Target, a bacterial nucleotidyltransferase: MLSATEAAALREFVTHVREALGSDLRAARLFGSRARGEGHEYSDLDVALIVSPRGRARRYAVYDLAFDVGLAHGVEISPLVIEEERLDHLRRRERLIAHAIDVDGIPLT

Starting binder, a nanobody, numbered sequentially along its chain: DVQLQASGGGSVQAGGSLRLSCVASQNIAGMYRLGWYRQVPGSQRERVALIVEDRPKYAGSVEGRFTISRDNAKNSIYLQMNNLKPEDSAVYYCRAGSSISYWGQGTQVTVSS

Backbone model:
Amino acid sequence: MLSATEAAALREFVTHVREALGSDLRAARLFGSRARGEGHEYSDLDVALIVSPRGRARRYAVYDLAFDVGLAHGVEISPLVIEEERLDHLRRRERLIAHAIDVDGIPLT
Amino acid sequence: DVQLQASGGGSVQAGGSLRLSCVASQNIAGMYRLGWYRQVPGSQRERVALIVEDRPKYAGSVEGRFTISRDNAKNSIYLQMNNLKPEDSAVYYCRAGSSISYWGQGTQVTVSS
Repeated sequence: MLSATEAAALREFVTHVREALGSDLRAARLFGSRARGEGHEYSDLDVALIVSPRGRARRYAVYDLAFDVGLAHGVEISPLVIEEERLDHLRRRERLIAHAIDVDGIPLT
Repeated sequence: DVQLQASGGGSVQAGGSLRLSCVASQNIAGMYRLGWYRQVPGSQRERVALIVEDRPKYAGSVEGRFTISRDNAKNSIYLQMNNLKPEDSAVYYCRAGSSISYWGQGTQVTVSS
């Protein structure tokens, strides 16, 4: 279960990403160890940002937001900016990352 | 699994410089999150510098004094630390990965006034 601080940081992060990307943000999902209810002292908040190609071109803005919001809240936000078509490809290939996002993941949007 | 070996720590006087090195056991060219963190005993590990897909970012307390870099040919990540201050004293840990992150064992930096 996410702490109040972690939940607030993710909410702020996703809000800023939506402001920056608009409809180019197709979905946001928490994944990785924290989505599975695991984690340790140094665990990240892994966030998949599923985007259009135009959204992918804006990925550095997303990285900057993750760094700044994470720093302000004292948490580590680790964004994965992935095009929707790229994720579809990984799904068809049954790659572990697609499972982590789709099955283990928790929607943030 | 990727193993990371950090080195280059030591003792210096305030105003001095150190260069930390971190060598990975596997190719880091495909890893898009690389970084240096530090920890003082009793405190949380804090972010010092990151490269995310070739974009470096720094904690405000070190910006302008520290430079993170990578050398893909040597599978290495570096932290050049200039104008060191006593508050920079910590164990420094390197990090590398993509969806899964790997951590080095740390190297001690001690800055005396």

The target site includes a helical face bearing R56, R59, Y60, Y63, D64, F67 and D68, a strand running from E76 to L80, and the acidic pair D44 and D46. Every structure here is computed, and every change in binding is a model's judgment of the interface, with nothing measured. Substitutions are always in the binder, and each mutant is compared with the incumbent, the best design so far.

## Mutant 1

Q: Does R33E/V52P improve complementarity with the target?

A: No, predicted binding worsens sharply. R33 in CDR1 lay against target S78, and V52 in CDR2 against target Y63. The mutant cannot be placed reliably, so either the charge reversal or the rigid proline could be responsible.

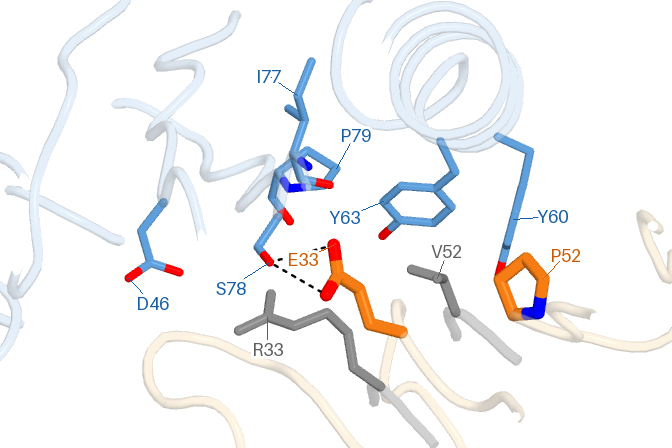
R33E/V52P near target Y63 and S78, with old side chains gray, new ones orange and target residues blue. Here and below, any dashes link polar atoms that lie close in one sampled model; some don't hold up in repeat predictions, and the text doesn't count them.

## Mutant 2

Q: Would P56K/S99G outcompete the incumbent?

A: No, it is predicted to lose. P56 in CDR2 had no stable contact, and S99 in CDR3 only grazed target D46 and I97. The mutant's pose is uncertain, and these sparse contacts do not explain why.

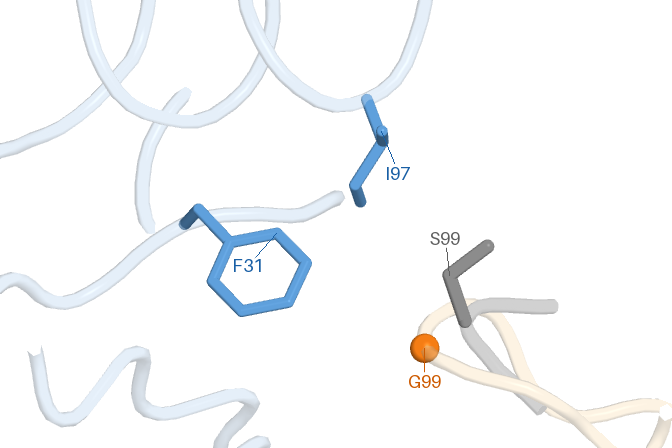
S99G with target F31 and I97.

## Mutant 3

Q: Does the nanobody bind better with Y32F/V52Q?

A: Yes, better in the model, and both substitutions stay. In CDR1, Y32 hydrogen-bonded to the backbone of target P79; F32 instead packs against target Y63. Q52 keeps valine's contact with Y63, reaches P79 and takes over bonding to its backbone. Glutamine's amide may free position 32 to be purely hydrophobic.

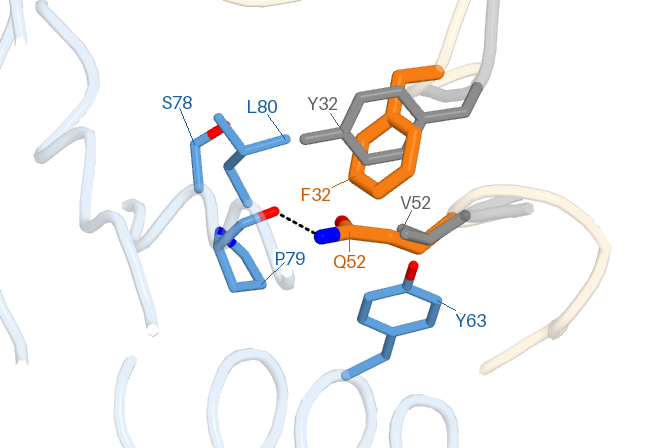
Y32F/V52Q with target Y63 and P79.

## Mutant 4

Q: Is binding increased, decreased or unchanged by F32Y/S99A?

A: Decreased, by prediction. The pose shifts, and the ring at 32 leaves target Y63 for L80. A99 finds target L96 and I97, but binder R33 trades its salt bridges with target D44 and E76 for one with D46. Neither substitution can be blamed alone.

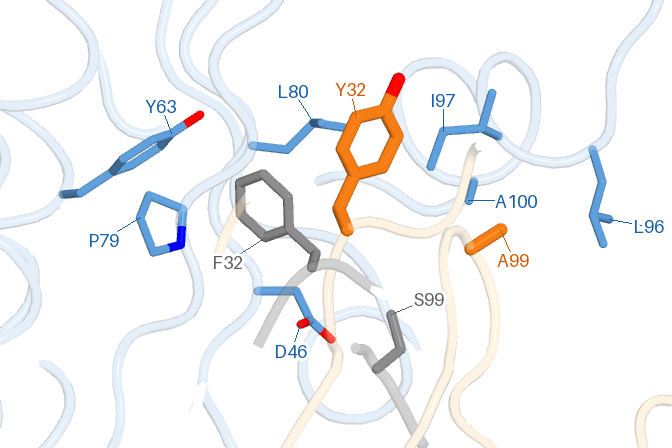
F32Y/S99A with target Y63, L80, L96 and I97.

## Mutant 5

Q: Does D54M/S98R improve the fit?

A: No, computed binding falls steeply. D54 in CDR2 only brushed target Y60, and S98 in CDR3 had no lasting partner. No dependable pose emerges, so a residue with little contact is not necessarily free to change.

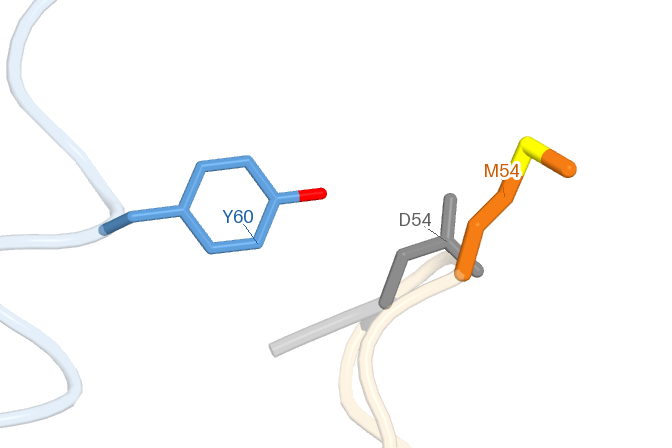
D54M with target Y60.

## Mutant 6

Q: Would R33N/S99H beat the incumbent?

A: No, it is expected to lose badly. N33 gives up arginine's salt bridges with target D44 and E76 and hydrogen-bonds to S78. H99 packs against target F31 and I97, while binder Q52 loses hold of target P79. The new contacts may come at the cost of that anchor.

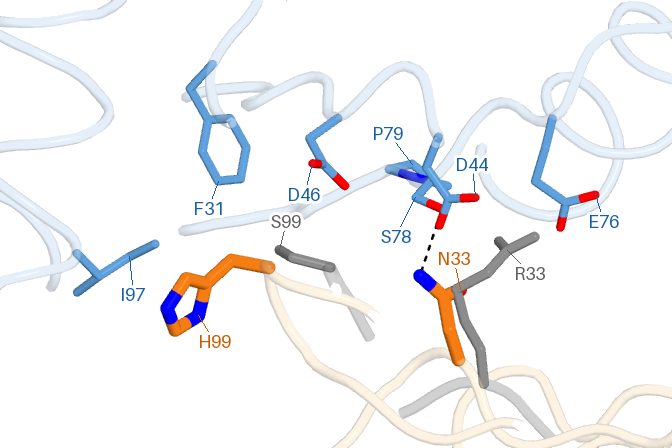
R33N/S99H with target F31, D44, E76, S78 and I97.

## Mutant 7

Q: Is the target bound better with L50I/R95S?

A: No, the prediction is much worse, with no trustworthy pose. L50 in CDR2 rested on target F67, and R95 in CDR3 bridged target D44 and E76. Serine cannot supply that charge, the likelier cause, although isoleucine's different branching may matter too.

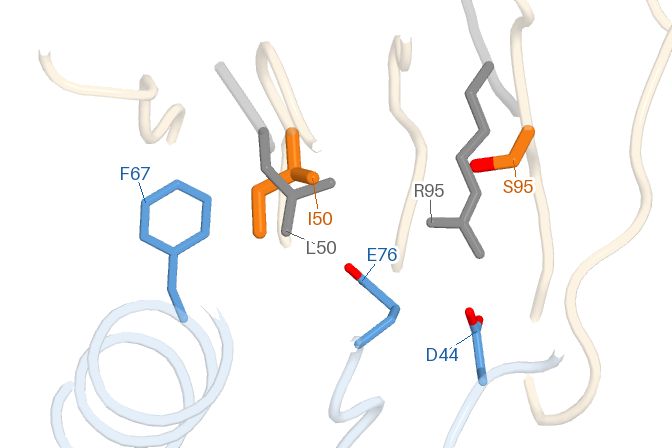
L50I/R95S with target D44, F67 and E76.

## Mutant 8

Q: How does D54W/K57E affect binding?

A: Predicted binding decreases greatly, and the pose is unresolved. K57 in CDR2 lay against target D64 and F67 and paired with D68. Glutamate there would plausibly be repelled, though the bulky W54 could also interfere near target Y60.

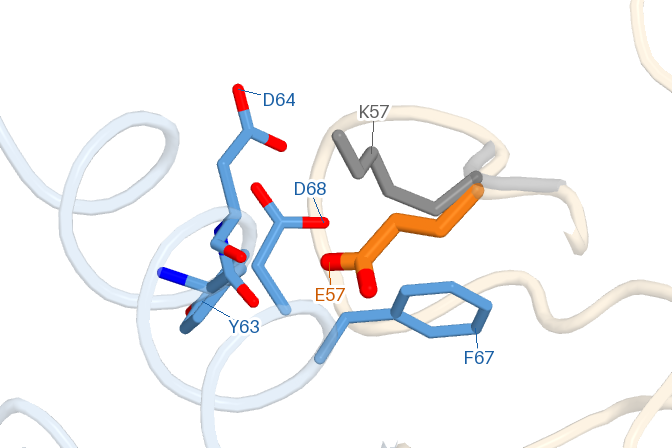
K57E laid onto the earlier design's pose, with target D64, F67 and D68.

## Mutant 9

Q: Does R55W/G97K improve complementarity?

A: Yes, modelled binding improves, and this becomes the incumbent. In CDR2, R55 touched target Y60 and paired with D64. W55 hydrogen-bonds to D64 and spreads over Y60, Y63 and F67, an aromatic surface suited to its broad ring. In CDR3, where glycine had no steady partner, K97 bridges target D44 and D46. The pose shifts, moving binder F32 onto target F31, S78 and L80.

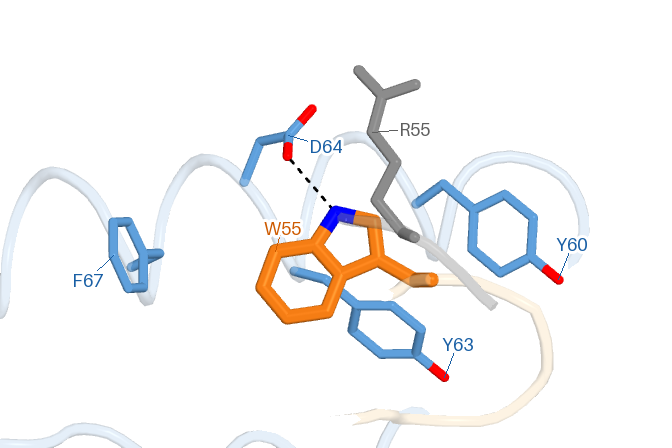
R55W with target Y60, Y63, D64 and F67.

## Mutant 10

Q: Would F32Y/S99G outcompete the incumbent?

A: No, the model expects it to lose. F32 nestled among target F31, S78, P79 and L80, whereas Y32 merely skims S78. G99 loses serine's contact with target I97. Both mutants restoring tyrosine fall behind, suggesting that its hydroxyl is unwelcome here, though neither isolates it.

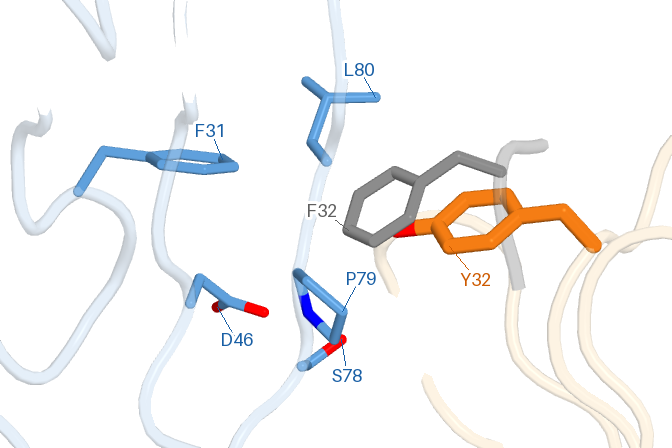
F32Y with target F31, S78, P79 and L80.

## Mutant 11

Q: Does the nanobody bind better with S99A/I100D?

A: Yes, better as computed, and both carry forward. A99 extends serine's contact with target I97 to L96, a methyl group against greasy side chains. Next door in CDR3, I100 hardly reached target R36, while D100 forms a salt bridge with it. S99A also appeared in losing mutant 4, so its own contribution is uncertain.

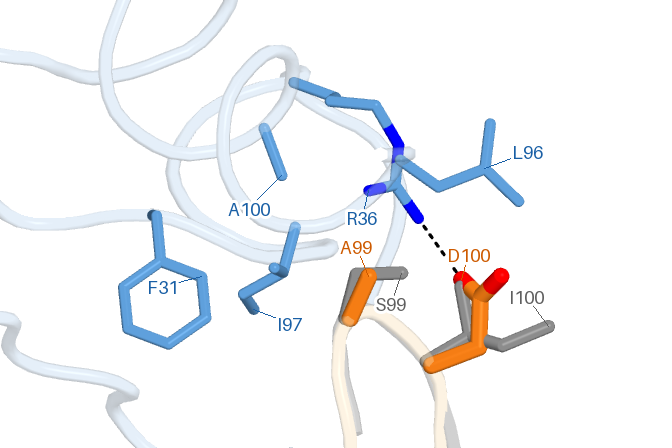
S99A/I100D with target R36, L96 and I97.

## Mutant 12

Q: Is binding increased, decreased or unchanged by R33Q/K57R?

A: Increased, by prediction, giving a new incumbent. Q33 surrenders the salt bridge with target E76 and hydrogen-bonds to S78. R57 keeps lysine's contacts with target D64 and F67 and adds a bridge to D68, probably because its broad charged tip can span both acids. Binder Q52 now packs against target P79, and binder D54 bonds to target Y60. Position 33 evidently need not be positive.

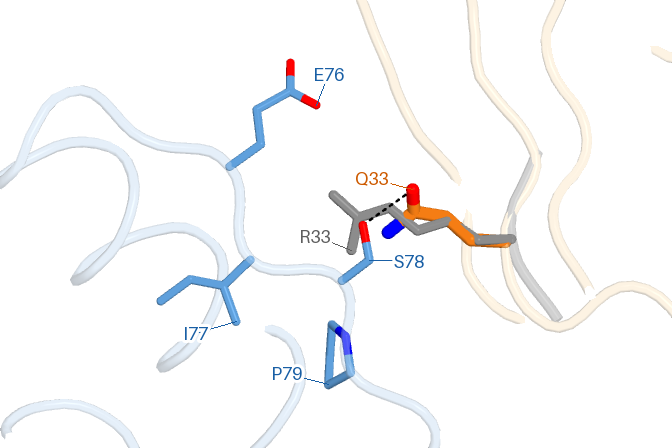
R33Q with target E76 and S78.

## Mutant 13

Q: Does D54G/Y58R improve the fit?

A: No, predicted binding worsens greatly. G54 loses the hydrogen bond to target Y60, while R58 in CDR2 grazes target F67 just as tyrosine did. Binder F32 also slips off target F31, S78 and P79, so the disturbance seems to spread beyond CDR2.

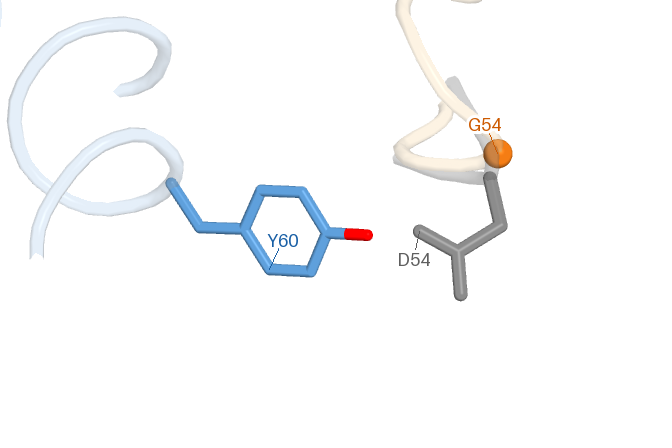
D54G with target Y60.

## Mutant 14

Q: Would Q33F/S98A beat the incumbent?

A: No, it is predicted to lose heavily. F33 touches target S78 but cannot keep glutamine's hydrogen bond, and A98 loses serine's light touch on target F31 and I97. Binder F32 and Q52 both stop packing against target P79, perhaps displaced by the added ring.

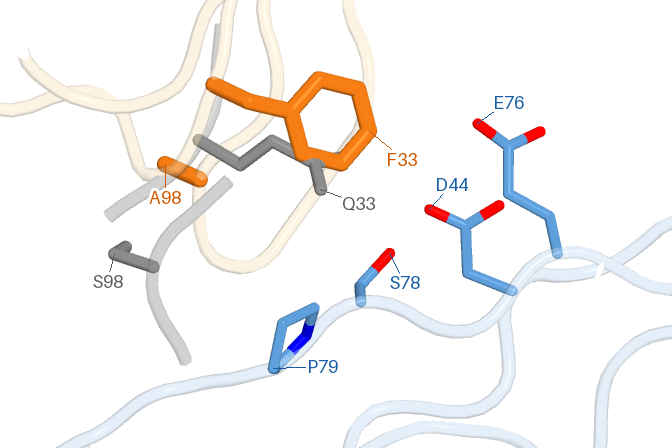
Q33F/S98A with target S78 and P79.

## Mutant 15

Q: Is the target bound better with Q33L/E53W?

A: No, far worse in the model, which finds no convincing pose. Leucine cannot replace Q33's hydrogen bond to target S78, and tryptophan cannot replace the salt bridges from E53 in CDR2 to target R56 and R59. Either loss could matter.

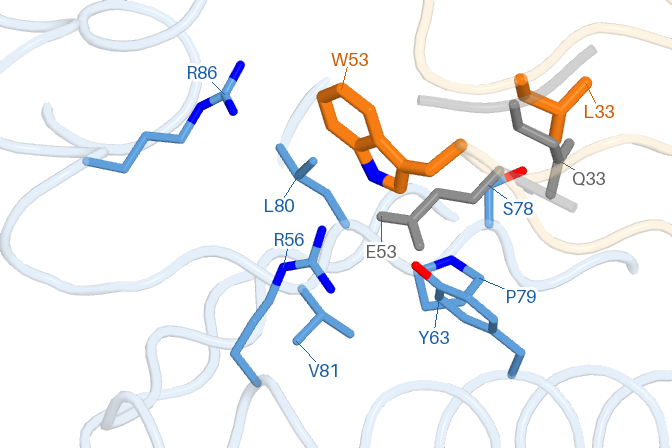
Q33L/E53W with target R56, Y63 and S78.

## Mutant 16

Q: How does Q52R/K97R affect binding?

A: Computed binding decreases sharply. R52 still packs against target Y63 and P79, but its backbone hydrogen bond moves from P79 to I77. R97 retains lysine's bridges to target D44 and D46. Binder F32, however, loses target F31, S78 and P79, suggesting that the larger side chains crowd it out.

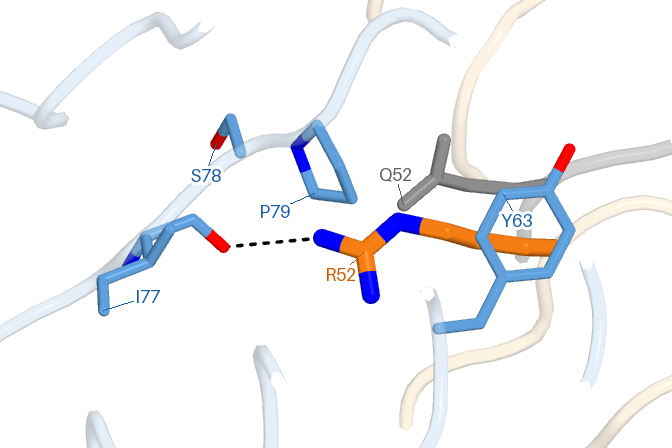
Q52R with target Y63, I77 and P79.

## Mutant 17

Q: Does R57Y/S98T improve complementarity?

A: No, modelled binding is much worse. Y57 packs against target Y63, D64 and F67 and hydrogen-bonds to D64, but forfeits arginine's salt bridges with D64 and D68. T98 loses serine's faint contacts, and binder Q33 its bond to target S78. Extra packing seems a poor substitute for charge here.

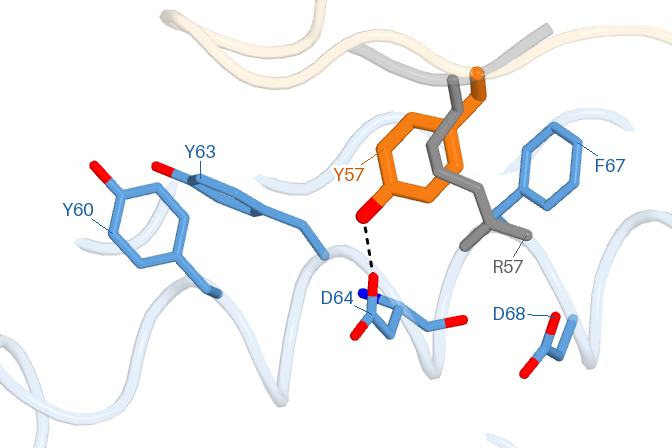
R57Y with target Y63, D64, F67 and D68.

## Mutant 18

Q: Would K97Y/A99I outcompete the incumbent?

A: No, it is expected to lose by far. Y97 hydrogen-bonds to target D46 but gives up the salt bridges with D44 and D46. I99 reaches only target L96 and I97, as alanine did. Binder F32 is dislodged again, so both lost charge and added bulk are suspects.

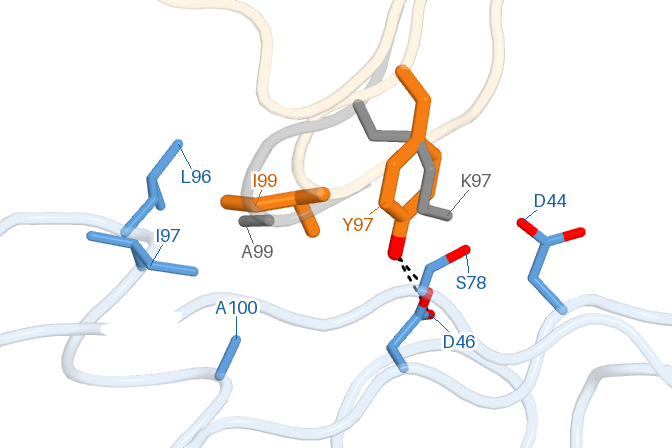
K97Y/A99I with target D44, D46, L96 and I97.

## What the predictions favor

The best design is mutant 12, carrying Y32F/R33Q/V52Q/R55W/K57R/G97K/S99A/I100D. Its interface is confidently modelled, and it is predicted to bind far better than the starting nanobody.

Final sequence: DVQLQASGGGSVQAGGSLRLSCVASQNIAGMFQLGWYRQVPGSQRERVALIQEDWPRYAGSVEGRFTISRDNAKNSIYLQMNNLKPEDSAVYYCRAKSADSYWGQGTQVTVSS

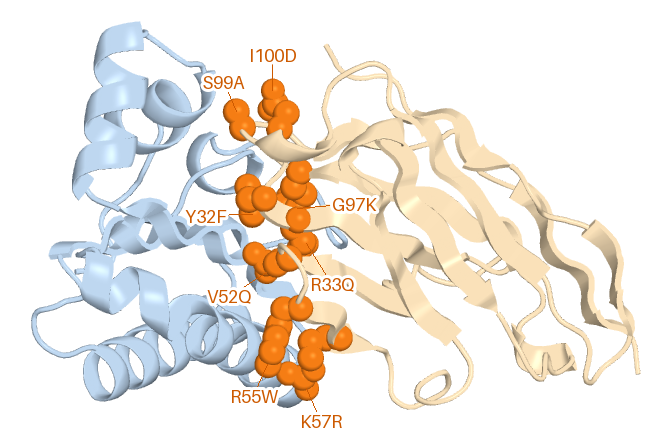
The final complex, with the target pale blue, the binder pale orange and side chains that differ from the start as orange spheres.

Because substitutions came in pairs, individual preferences remain inferences. The predictions favor matched charges: binder R95 and K97 facing target D44, D46 and E76, binder R57 facing target D64 and D68, and acidic binder E53 and D100 facing the target's arginines.

They also favor tryptophan at binder 55 on the aromatic helix face, and phenylalanine at 32 among target F31, P79 and L80. Glutamines at binder 33 and 52 supply hydrogen bonds to target S78 and the P79 backbone, binder D54 bonds to target Y60, and a small alanine at 99 suffices against target L96 and I97. Framework Y37 and R47, unchanged throughout, meet target E76, while binder L50 rests on target F67.

Avoid removing the positive charge at binder 57, 95 or 97, putting hydrophobic residues at 33, or restoring tyrosine at 32. Above all, watch F32: several mutants with large predicted losses pull it from its seat, even when the substitutions lie in another loop.